# Fitting an antibody Fv to a charged, helical site on a DUF2255 protein

This site on a DUF2255 family protein from Agromyces posed a problem of mixed chemistry. Its helices and loops presented arginines and a lysine alongside acidic residues and a nonpolar stretch rich in alanine and leucine. Covering such a surface strips water from charged and greasy groups alike, and each needs a suitable partner in return.

Target sequence: MATDDDLTEFLRVTDVVRIVTTTRDGRTIATPIWAVDVDGASFIRSEYGHDAKWFRRATRNPGVGFETPAGIRAVELQVIDGADPLEAAVDEALRAKYGHRRASLAAMLTPLAHGTTQRVVPLGRPL

Starting Fv: VH: QVQLVQSGAEVKKPGSSVKVSCKASGYSFSRSAIEWVRQAPGQGLEWMGIIYPADGHTDYNQRFKGRVTITADESTSTAYMELSSLRSEDTAVYYCARDSVIRGVLDVLWGQGTLVTVSS VL: DIVMTQTPLSLSVTPGQPASISCRSSQSLENSYAKSAFHWYLQKPGQSPQLLIYEVSNRYSGVPDRFSGSGSGTDFTLKISRVEAEDVGVYYCMQIFKGPATFGQGTKLEIK

Backbone model:
């Protein structure tokens, strides 16, 4: 049985995760993204900033989740203040987890990407 | 025409410093990392360090930490590697390299190399 | 630091014949969330290094399909199914998994 701890652990240990977002006409789309852990909380970021389609869907439309082996798990996304010390901690987590993917990591460290950092809050239910 | 153009060859005395430049063109400088690799004559490749120009973060090979400083100037799209307290063993060709993802495809680029000769 | 050990260090091949280069890391290049961050480079005479195979087995753009890579954990192999004159140079394995990036010693490939 999947739990909130299972989702958090899955997001921590999985290289590329798939966020599930919903279009205006009700279709779901799974998009590969990165996720990191900072002290037991999961964070995500858009390398293309606010213009990424998955990011816009996630902020405009209800129904956001992550694909896991136990099914699609529902989440809420919480915006992080750009001045929050958590931004620096997320940067460090990204470097630790994705340092081997230097090209994509570089894009994640720009001010454009910083403006999209969100905490992933498990809702404890399927999407 | 994406390219990395490095500064010219240098001859230095032991105990001095050298600063090699790596000018990028044809791509978004701040969205890519710049790495430095050197190669002593007849020898293999040795990784020196990396910079992420967007925030200036660097990581160095511990072998060089304390002697190597890598910087980036976004206004001129140029990365620099400075090596201090030079010794004859530092005689090498110094390369900068950039990894990027362009339209979802990995793109890897190397500069032409800069020969630094350390001799008395 | 992760030490990368290549064998052989030198290889002399008749054109059209296969070649195989082994690279062994001092510790596993895998963990729970990442596949091996392991690459192969070729440095042709007088040139800068060029990426050949990335992430163990993916051919870089423009690399002929006679080049293939395989392996996991600590053991990795580069194979050339039919060596051609343009393949001469020094082949380096490289890891960027942990700590400073490190290269193998290089394998010089020559034509007999």
């Amino acid at each position: 049985m999947a739990t909130d701890d299972d989702l958090t652990e899955f997001l921590r240990v999985t290289d590329v995760v798939r966020i599930v977002t919903t279009t205006r006409d009700g279709r779901t789309i799974a998009t590969p993204i990165w996720a990191v852990d900072v002290d037991g909380a999961s964070f995500i970021r858009s390398e293309y900033g606010h213009d990424a389609k998955w990011f816009r869907r996630a902020t405009r439309n209800p129904g956001v989740g992550f694909e896991t082996p136990a099914g699609i798990r529902a989440v809420e996304l919480q915006v992080i203040d750009g001045a929050d010390p958590l931004e620096a901690a997320v940067d460090e987590a990204l470097r630790a987890k994705y340092g081997h993917r230097r090209a994509s990591l570089a894009a994640m460290l720009t001010p454009l990407a910083h403006g999209t950092t969100q905490r992933v809050v498990p809702l404890g239910r399927p999407l | 025409q994406v390219q990395l153009v490095q500064s010219g060859a240098e001859v230095k005395k032991p105990g001095s410093s050298v600063k090699v430049s790596c000018k990028a063109s044809g791509y978004s400088f701040s969205r890519s990392a710049i790495e430095w690799v050197r190669q002593a004559p007849g020898q293999g490749l040795e990784w020196m360090g990396i910079i992420y120009p967007a925030d200036g973060h660097t990581d160095y090979n511990q072998r060089f930490k304390g002697r190597v400083t890598i910087t980036a100037d976004e206004s001129t799209s140029t990365a620099y590697m400075e090596l201090s307290s030079l010794r004859s063993e530092d005689t090498a060709v110094y390369y900068c390299a950039r990894d990027s993802v362009i339209r979802g495809v990995l793109d890897v680029l190397w500069g032409q190399g800069t020969l630094v000769t350390v001799s008395s | 630091d992760i030490v990368m050990t290549q064998t052989p260090l030198s290889l002399s091949v008749t054109p059209g014949q296969p070649a195989s280069i082994s690279c062994r890391s001092s510790q596993s290049l895998e963990n729970s969330y990442a596949k091996s961050a392991f690459h192969w480079y070729l440095q042709k005479p007088g040139q800068s290094p060029q990426l050949l195979i990335y992430e163990v087995s993916n051919r870089y753009s423009g690399v002929p399909d006679r080049f293939s890579g395989s392996g996991s954990g600590t053991d990795f192999t580069l194979k050339i199914s039919r060596v051609e004159a343009e393949d001469v140079g020094v082949y380096y394995c490289m890891q960027i998994f942990k700590g400073p990036a490190t290269f193998g010693q290089g394998t010089k490939l020559e034509i007999k």

Residues are numbered sequentially along each chain, without an antibody numbering scheme. All structures and binding effects here were predicted by computation, and experiments might show something different.

## Round 1: Heavy-chain His57 to Gln

Changing heavy-chain His57 to Gln, in CDR-H2, was predicted to be harmful. Both side chains lay against target Arg95, but in the variant light-chain Tyr33 lost contact with target Val13 and Lys97. A flat ring may have suited the arginine better than a flexible amide, although the local contacts did not explain the loss.

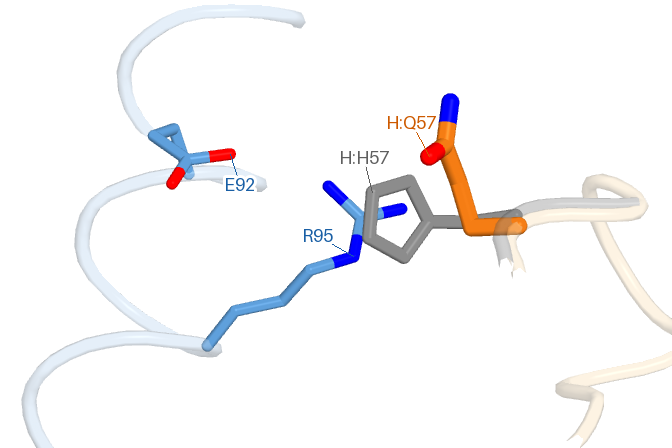
Heavy-chain His57 to Gln, with the old side chain in gray, the new one in orange, and target Glu92 and Arg95 in blue. In every panel, a dashed line is a polar contact in that particular model; the text counts only contacts that most of the models share.

## Round 2: Heavy-chain Glu35 to Lys

Predicted binding was far weaker after mutating heavy-chain Glu35 to Lys in CDR-H1. The glutamate had rested against target Arg102 and formed a salt bridge with it. The variant could not be placed reliably on the target, but reversing the charge presumably turned that attraction into repulsion.

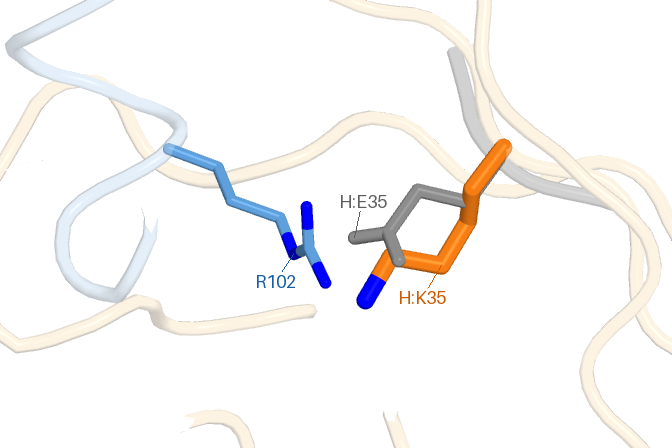
Heavy-chain Glu35 to Lys beside target Arg102, with the variant overlaid on the earlier pose.

## Round 3: Heavy-chain Glu35 to Arg

Heavy-chain Glu35 to Arg was strongly disfavored by the calculation. No dependable binding geometry emerged. Like lysine, arginine removed the acidic partner of target Arg102, and it probably crowded that residue with a bulky group of the same charge.

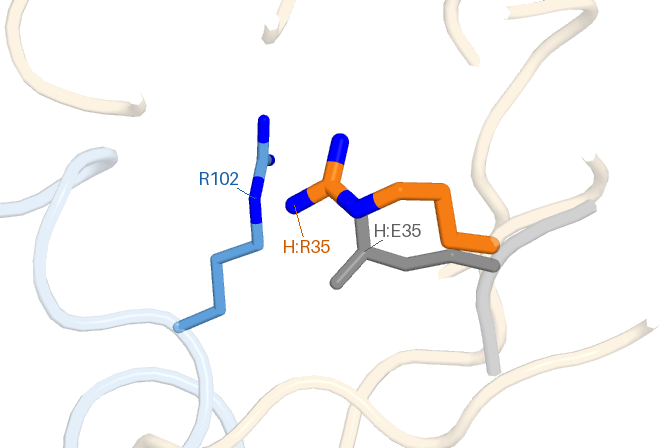
Heavy-chain Glu35 to Arg, superimposed on the earlier pose near target Arg102.

## Round 4: Heavy-chain Leu106 to Gly

Mutating heavy-chain Leu106 to Gly, in CDR-H3, gave much lower predicted affinity. The leucine had only grazed target Ala103, yet without it the placement of the Fv became uncertain. So small a contact hardly explained the effect. Leucine may have supported the loop from within, whereas glycine would leave a gap and loosen the backbone.

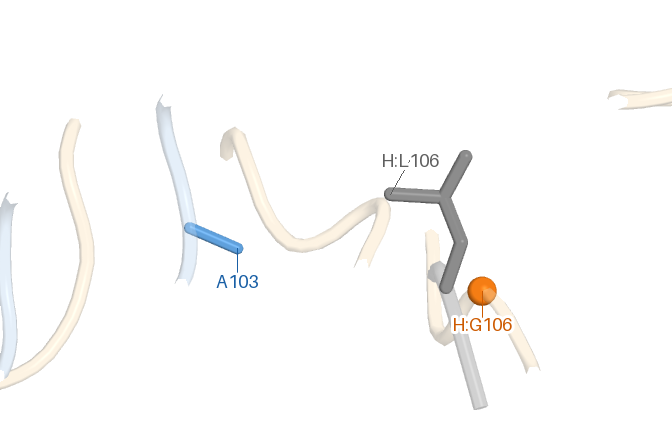
Heavy-chain Leu106 to Gly, shown with target Ala103.

## Round 5: Heavy-chain Asp55 to Glu and Ser100 to Met

The variant combining heavy-chain Asp55 to Glu in CDR-H2 with Ser100 to Met in CDR-H3 was predicted to bind better, and it replaced the starting design as the running best. The longer acid kept the salt bridge to target Arg95 and reached target Leu109, while remaining close to the like charge of target Asp91.

Methionine, like the serine before it, only brushed target Ala103, but neighboring heavy-chain Val101 gained a backbone-to-backbone hydrogen bond with that alanine. Either the added packing or a better-seated CDR-H3 could have helped, and this round did not separate the two mutations.

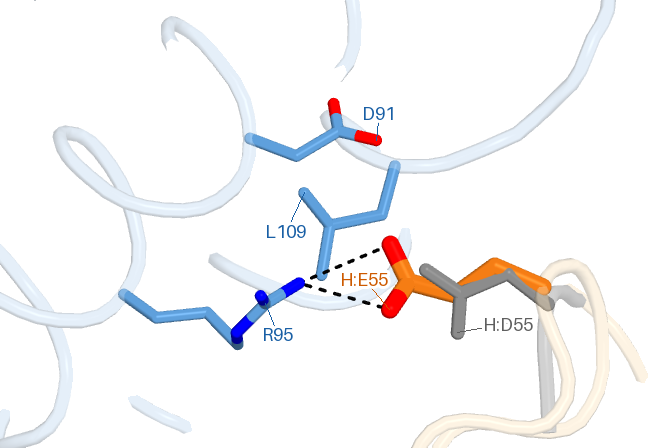
Heavy-chain Asp55 to Glu among target Asp91, Arg95 and Leu109.

## Round 6: Heavy-chain Ile50 to Asp and Tyr52 to Asn

Together, heavy-chain Ile50 to Asp and Tyr52 to Asn, both in CDR-H2, were predicted to be very harmful. The isoleucine had leaned on target Arg102, and the tyrosine had covered target Arg95, Leu105, Ala106 and Leu109. The variant gave no trustworthy complex. Two short polar side chains probably gave up too much nonpolar contact, even with an acid now available to the arginine, though their individual shares were unknown.

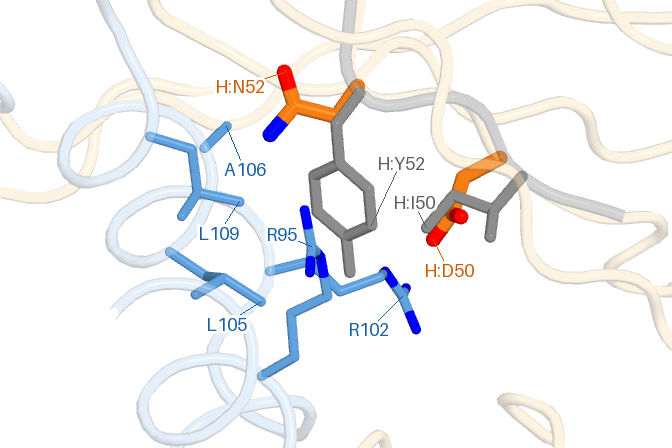
Heavy-chain Ile50 to Asp and Tyr52 to Asn, with target Arg95, Arg102, Leu105, Ala106 and Leu109.

## Round 7: Heavy-chain Ser30 to Leu

Heavy-chain Ser30 to Leu, in CDR-H1, was predicted to be harmless but offered no clear gain and was not kept. Serine had skimmed target Ala106 and Thr110. Leucine added only a glancing contact with target Pro111, while light-chain Tyr33 lost its contact with target Asp15. The position seemed too peripheral for the larger side chain to bury much surface.

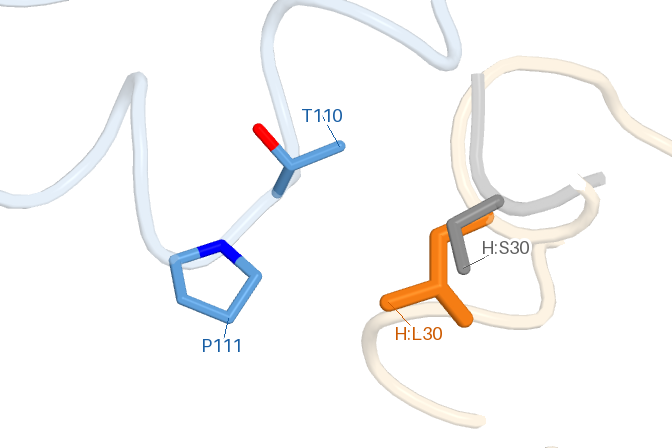
Heavy-chain Ser30 to Leu near target Thr110 and Pro111.

## Round 8: Heavy-chain Glu55 to Gln and His57 to Glu

With heavy-chain Glu55 to Gln and His57 to Glu, the Fv was predicted to bind far worse than the running best. Gln55 hydrogen-bonded to target Asp91 and Arg95 and stayed against Leu109, giving up both the salt bridge and the charge conflict. Glu57 made only marginal contact with target Arg95, where histidine had packed, and the backbone bond from heavy-chain Val101 to target Ala103 disappeared.

The new hydrogen bonds evidently did not compensate. Losing the histidine was a plausible cause, consistent with round 1, but the paired mutations left that unproven.

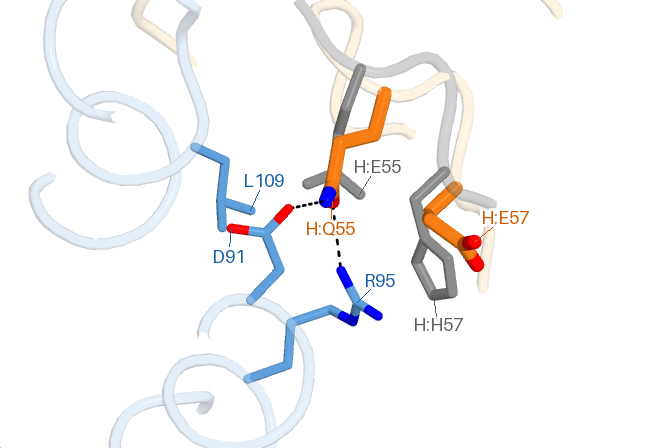
Heavy-chain Glu55 to Gln and His57 to Glu, with target Asp91, Arg95 and Leu109.

## Round 9: Heavy-chain Glu55 to Ala

Predicted affinity was higher for heavy-chain Glu55 to Ala, which became the running best with Met100 retained. Alanine surrendered the salt bridge to target Arg95 and scarcely reached target Asp91 and Leu109. The backbone bond between heavy-chain Val101 and target Ala103 was also lost.

In exchange, heavy-chain His57 settled against target Asp91 and hydrogen-bonded to it, and heavy-chain Tyr52 gained contact with target Arg102. An acid so near the target's aspartate had probably cost more than its salt bridge returned, and a small neutral residue may have let its neighbors fit more closely.

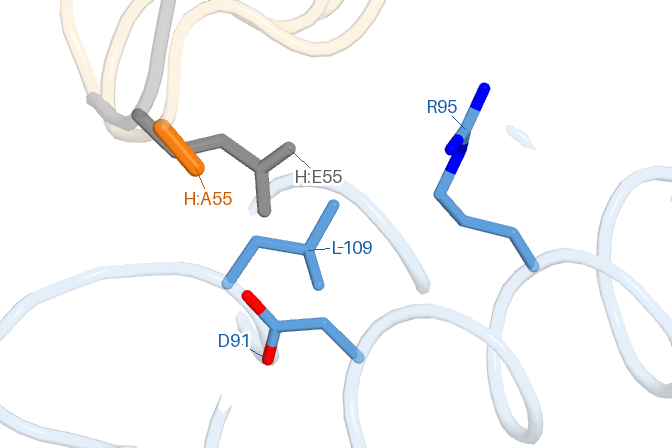
Heavy-chain Glu55 to Ala, facing target Asp91, Arg95 and Leu109.

## Round 10: Heavy-chain Glu35 to Leu

The calculation heavily disfavored heavy-chain Glu35 to Leu. Leucine could not form the salt bridge to target Arg102, and the variant had no reliable pose. Since a neutral residue fared badly, as both basic ones had, repulsion alone was an unlikely explanation. The carboxylate itself appeared to matter.

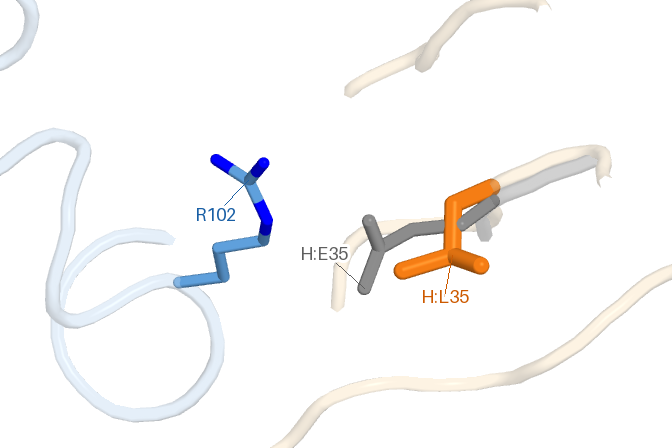
Heavy-chain Glu35 to Leu, overlaid on the earlier pose beside target Arg102.

## Round 11: Heavy-chain Ala54 to Lys

Heavy-chain Ala54 to Lys, in CDR-H2, made predicted binding much weaker. The alanine methyl had sat against target Thr110, whereas the lysine variant could not be positioned with confidence. A long, charged side chain may have found too little room there.

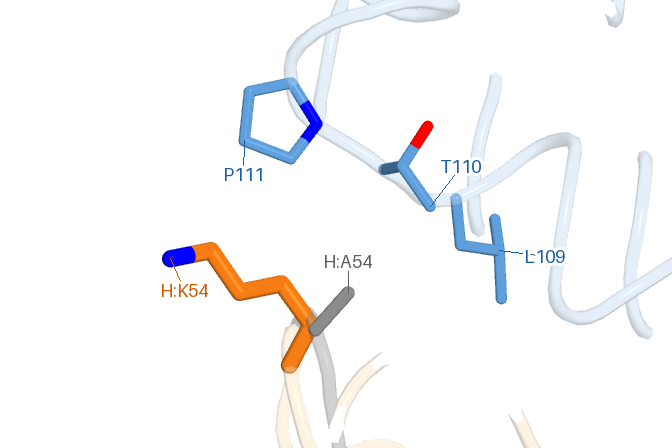
Heavy-chain Ala54 to Lys, with target Leu109, Thr110 and Pro111.

## Round 12: Heavy-chain Asp99 to His

In CDR-H3, heavy-chain Asp99 to His was predicted to be helpful and was carried into the running best. Aspartate had packed only against target Ala103. Histidine kept that contact, lay against target Arg102 and hydrogen-bonded to it, and heavy-chain Ala33 also came into contact with the arginine.

An acid might seem the natural choice near arginine, but this aspartate had formed no salt bridge. The imidazole probably did better by offering both a packing surface and a well-placed hydrogen-bond acceptor.

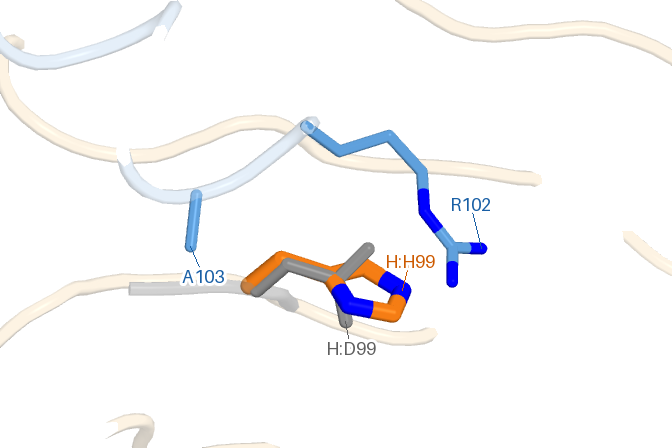
Heavy-chain Asp99 to His next to target Arg102 and Ala103.

## Round 13: Heavy-chain Met100 to Leu

Changing heavy-chain Met100 to Leu lowered predicted affinity. Both residues made only faint contact with target Ala103, but with leucine the adjacent heavy-chain His99 lost its hydrogen bond to target Arg102. This suggested an indirect role for position 100, with the branched side chain altering how CDR-H3 presented the histidine.

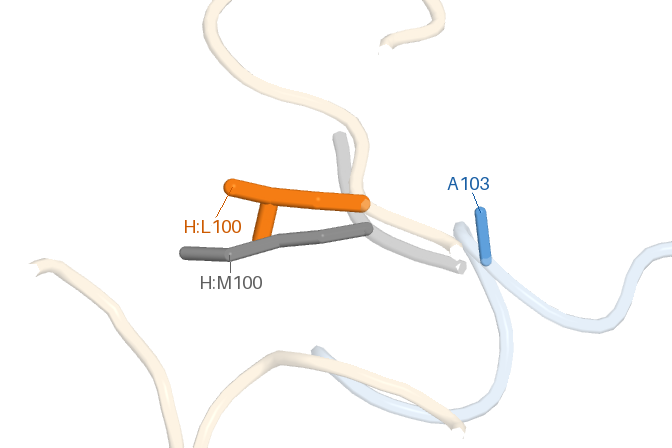
Heavy-chain Met100 to Leu, shown with target Ala103.

## Round 14: Heavy-chain Tyr52 to Val

The heavy-chain Tyr52 to Val variant was predicted to bind far worse. In the running best, the tyrosine spanned target Arg102, Leu105, Ala106 and Leu109, and with valine no convincing arrangement was found. Valine is nonpolar but was probably too short to cover this helical face. Unlike round 6, this round isolated the importance of the tyrosine.

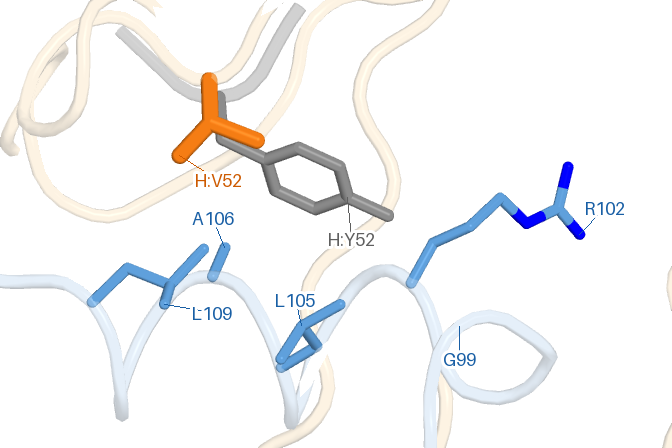
Heavy-chain Tyr52 to Val, overlaid on the earlier pose with target Gly99, Arg102, Leu105, Ala106 and Leu109.

## Round 15: Light-chain Ser32 to Ile and Tyr33 to Lys

Light-chain Ser32 to Ile and Tyr33 to Lys, made together in CDR-L1, were disfavored by the calculation. Serine had touched target Val13 and hydrogen-bonded to its backbone, while tyrosine had lain across target Val13, Asp15 and Lys97. Isoleucine instead met target Asp15, and lysine met target His100.

Nearby, light-chain Ser36 gained a hydrogen bond to target His100 and contact with target Arg101, but light-chain Ala34 and Ala37 lost their hold on that histidine. The rearranged contacts apparently did not repay those lost, and neither mutation could be blamed alone.

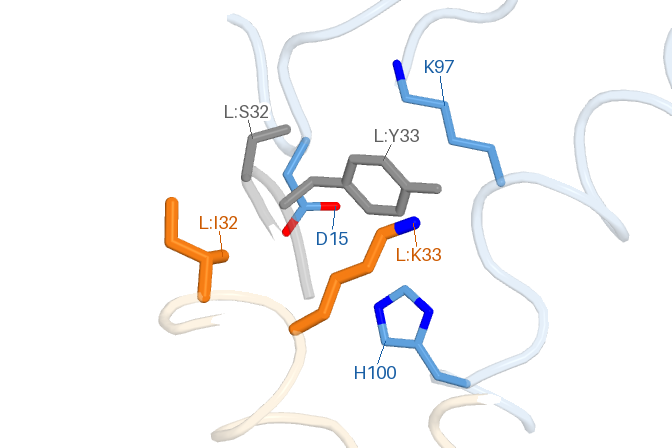
Light-chain Ser32 to Ile and Tyr33 to Lys near target Asp15, Lys97 and His100, with the earlier binder overlaid on the new pose.

## Round 16: Heavy-chain Ala54 to Val

Predicted binding was weaker with heavy-chain Ala54 to Val. Contact shifted from target Thr110 to Pro111, and a salt bridge gained between light-chain Glu55 and target Arg101 did not offset the change. Taken with the larger penalty for lysine, this suggested that position 54 had room for little more than a methyl group.

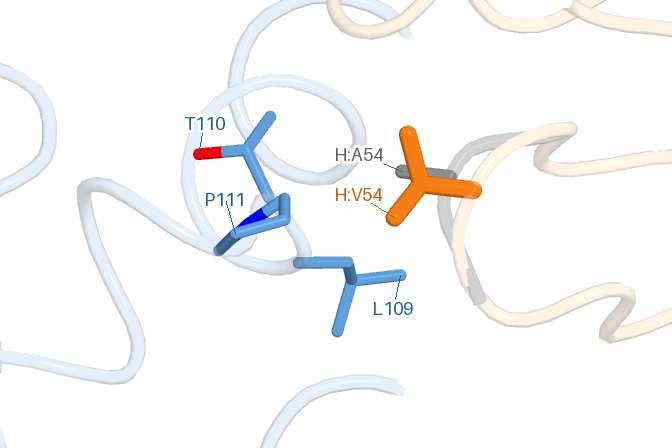
Heavy-chain Ala54 to Val beside target Leu109, Thr110 and Pro111.

## The overall best and what this target wants

The best design was the one from round 12, which was predicted to bind far better than the start and had a confidently modelled interface. It differed from the start by three heavy-chain mutations: Asp55 to Ala, Asp99 to His and Ser100 to Met.

Final Fv: VH: QVQLVQSGAEVKKPGSSVKVSCKASGYSFSRSAIEWVRQAPGQGLEWMGIIYPAAGHTDYNQRFKGRVTITADESTSTAYMELSSLRSEDTAVYYCARHMVIRGVLDVLWGQGTLVTVSS VL: DIVMTQTPLSLSVTPGQPASISCRSSQSLENSYAKSAFHWYLQKPGQSPQLLIYEVSNRYSGVPDRFSGSGSGTDFTLKISRVEAEDVGVYYCMQIFKGPATFGQGTKLEIK

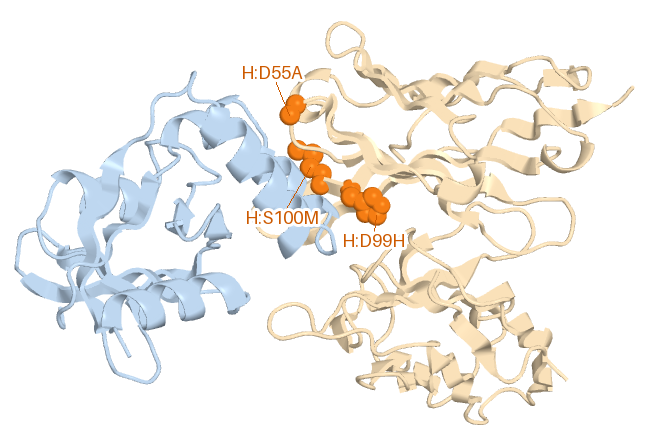
The whole final complex, with the target in pale blue, the binder in pale orange and the side chains that differ from the start as orange spheres.

The predictions favored, above all, a well-furnished pocket for target Arg102. Heavy-chain Glu35 supplied the countercharge, heavy-chain His99 and light-chain framework Tyr41 supplied hydrogen bonds, and heavy-chain Ala33, Ile50 and Tyr52 lined the walls with light-chain Ile96. They also favored a broad aromatic residue at heavy-chain 52, covering target Leu105, Ala106 and Leu109.

Elsewhere in the heavy chain, the calculations preferred alanine at 54 and 55 and histidine at 57, facing target Asp91 and Arg95. That arginine found its salt bridge at heavy-chain Asp59 in the final model. Heavy-chain Met100 and Leu106 were preferred despite minimal contact, perhaps for shaping CDR-H3, and light-chain Ser32 and Tyr33 were favored as a pair around target Val13.

The changes to avoid, by these predictions, were removing the acid at heavy-chain 35, shrinking 52, enlarging 54, replacing the histidine at 57, putting glycine at 106, and leaving a negative charge at 55 beside target Asp91.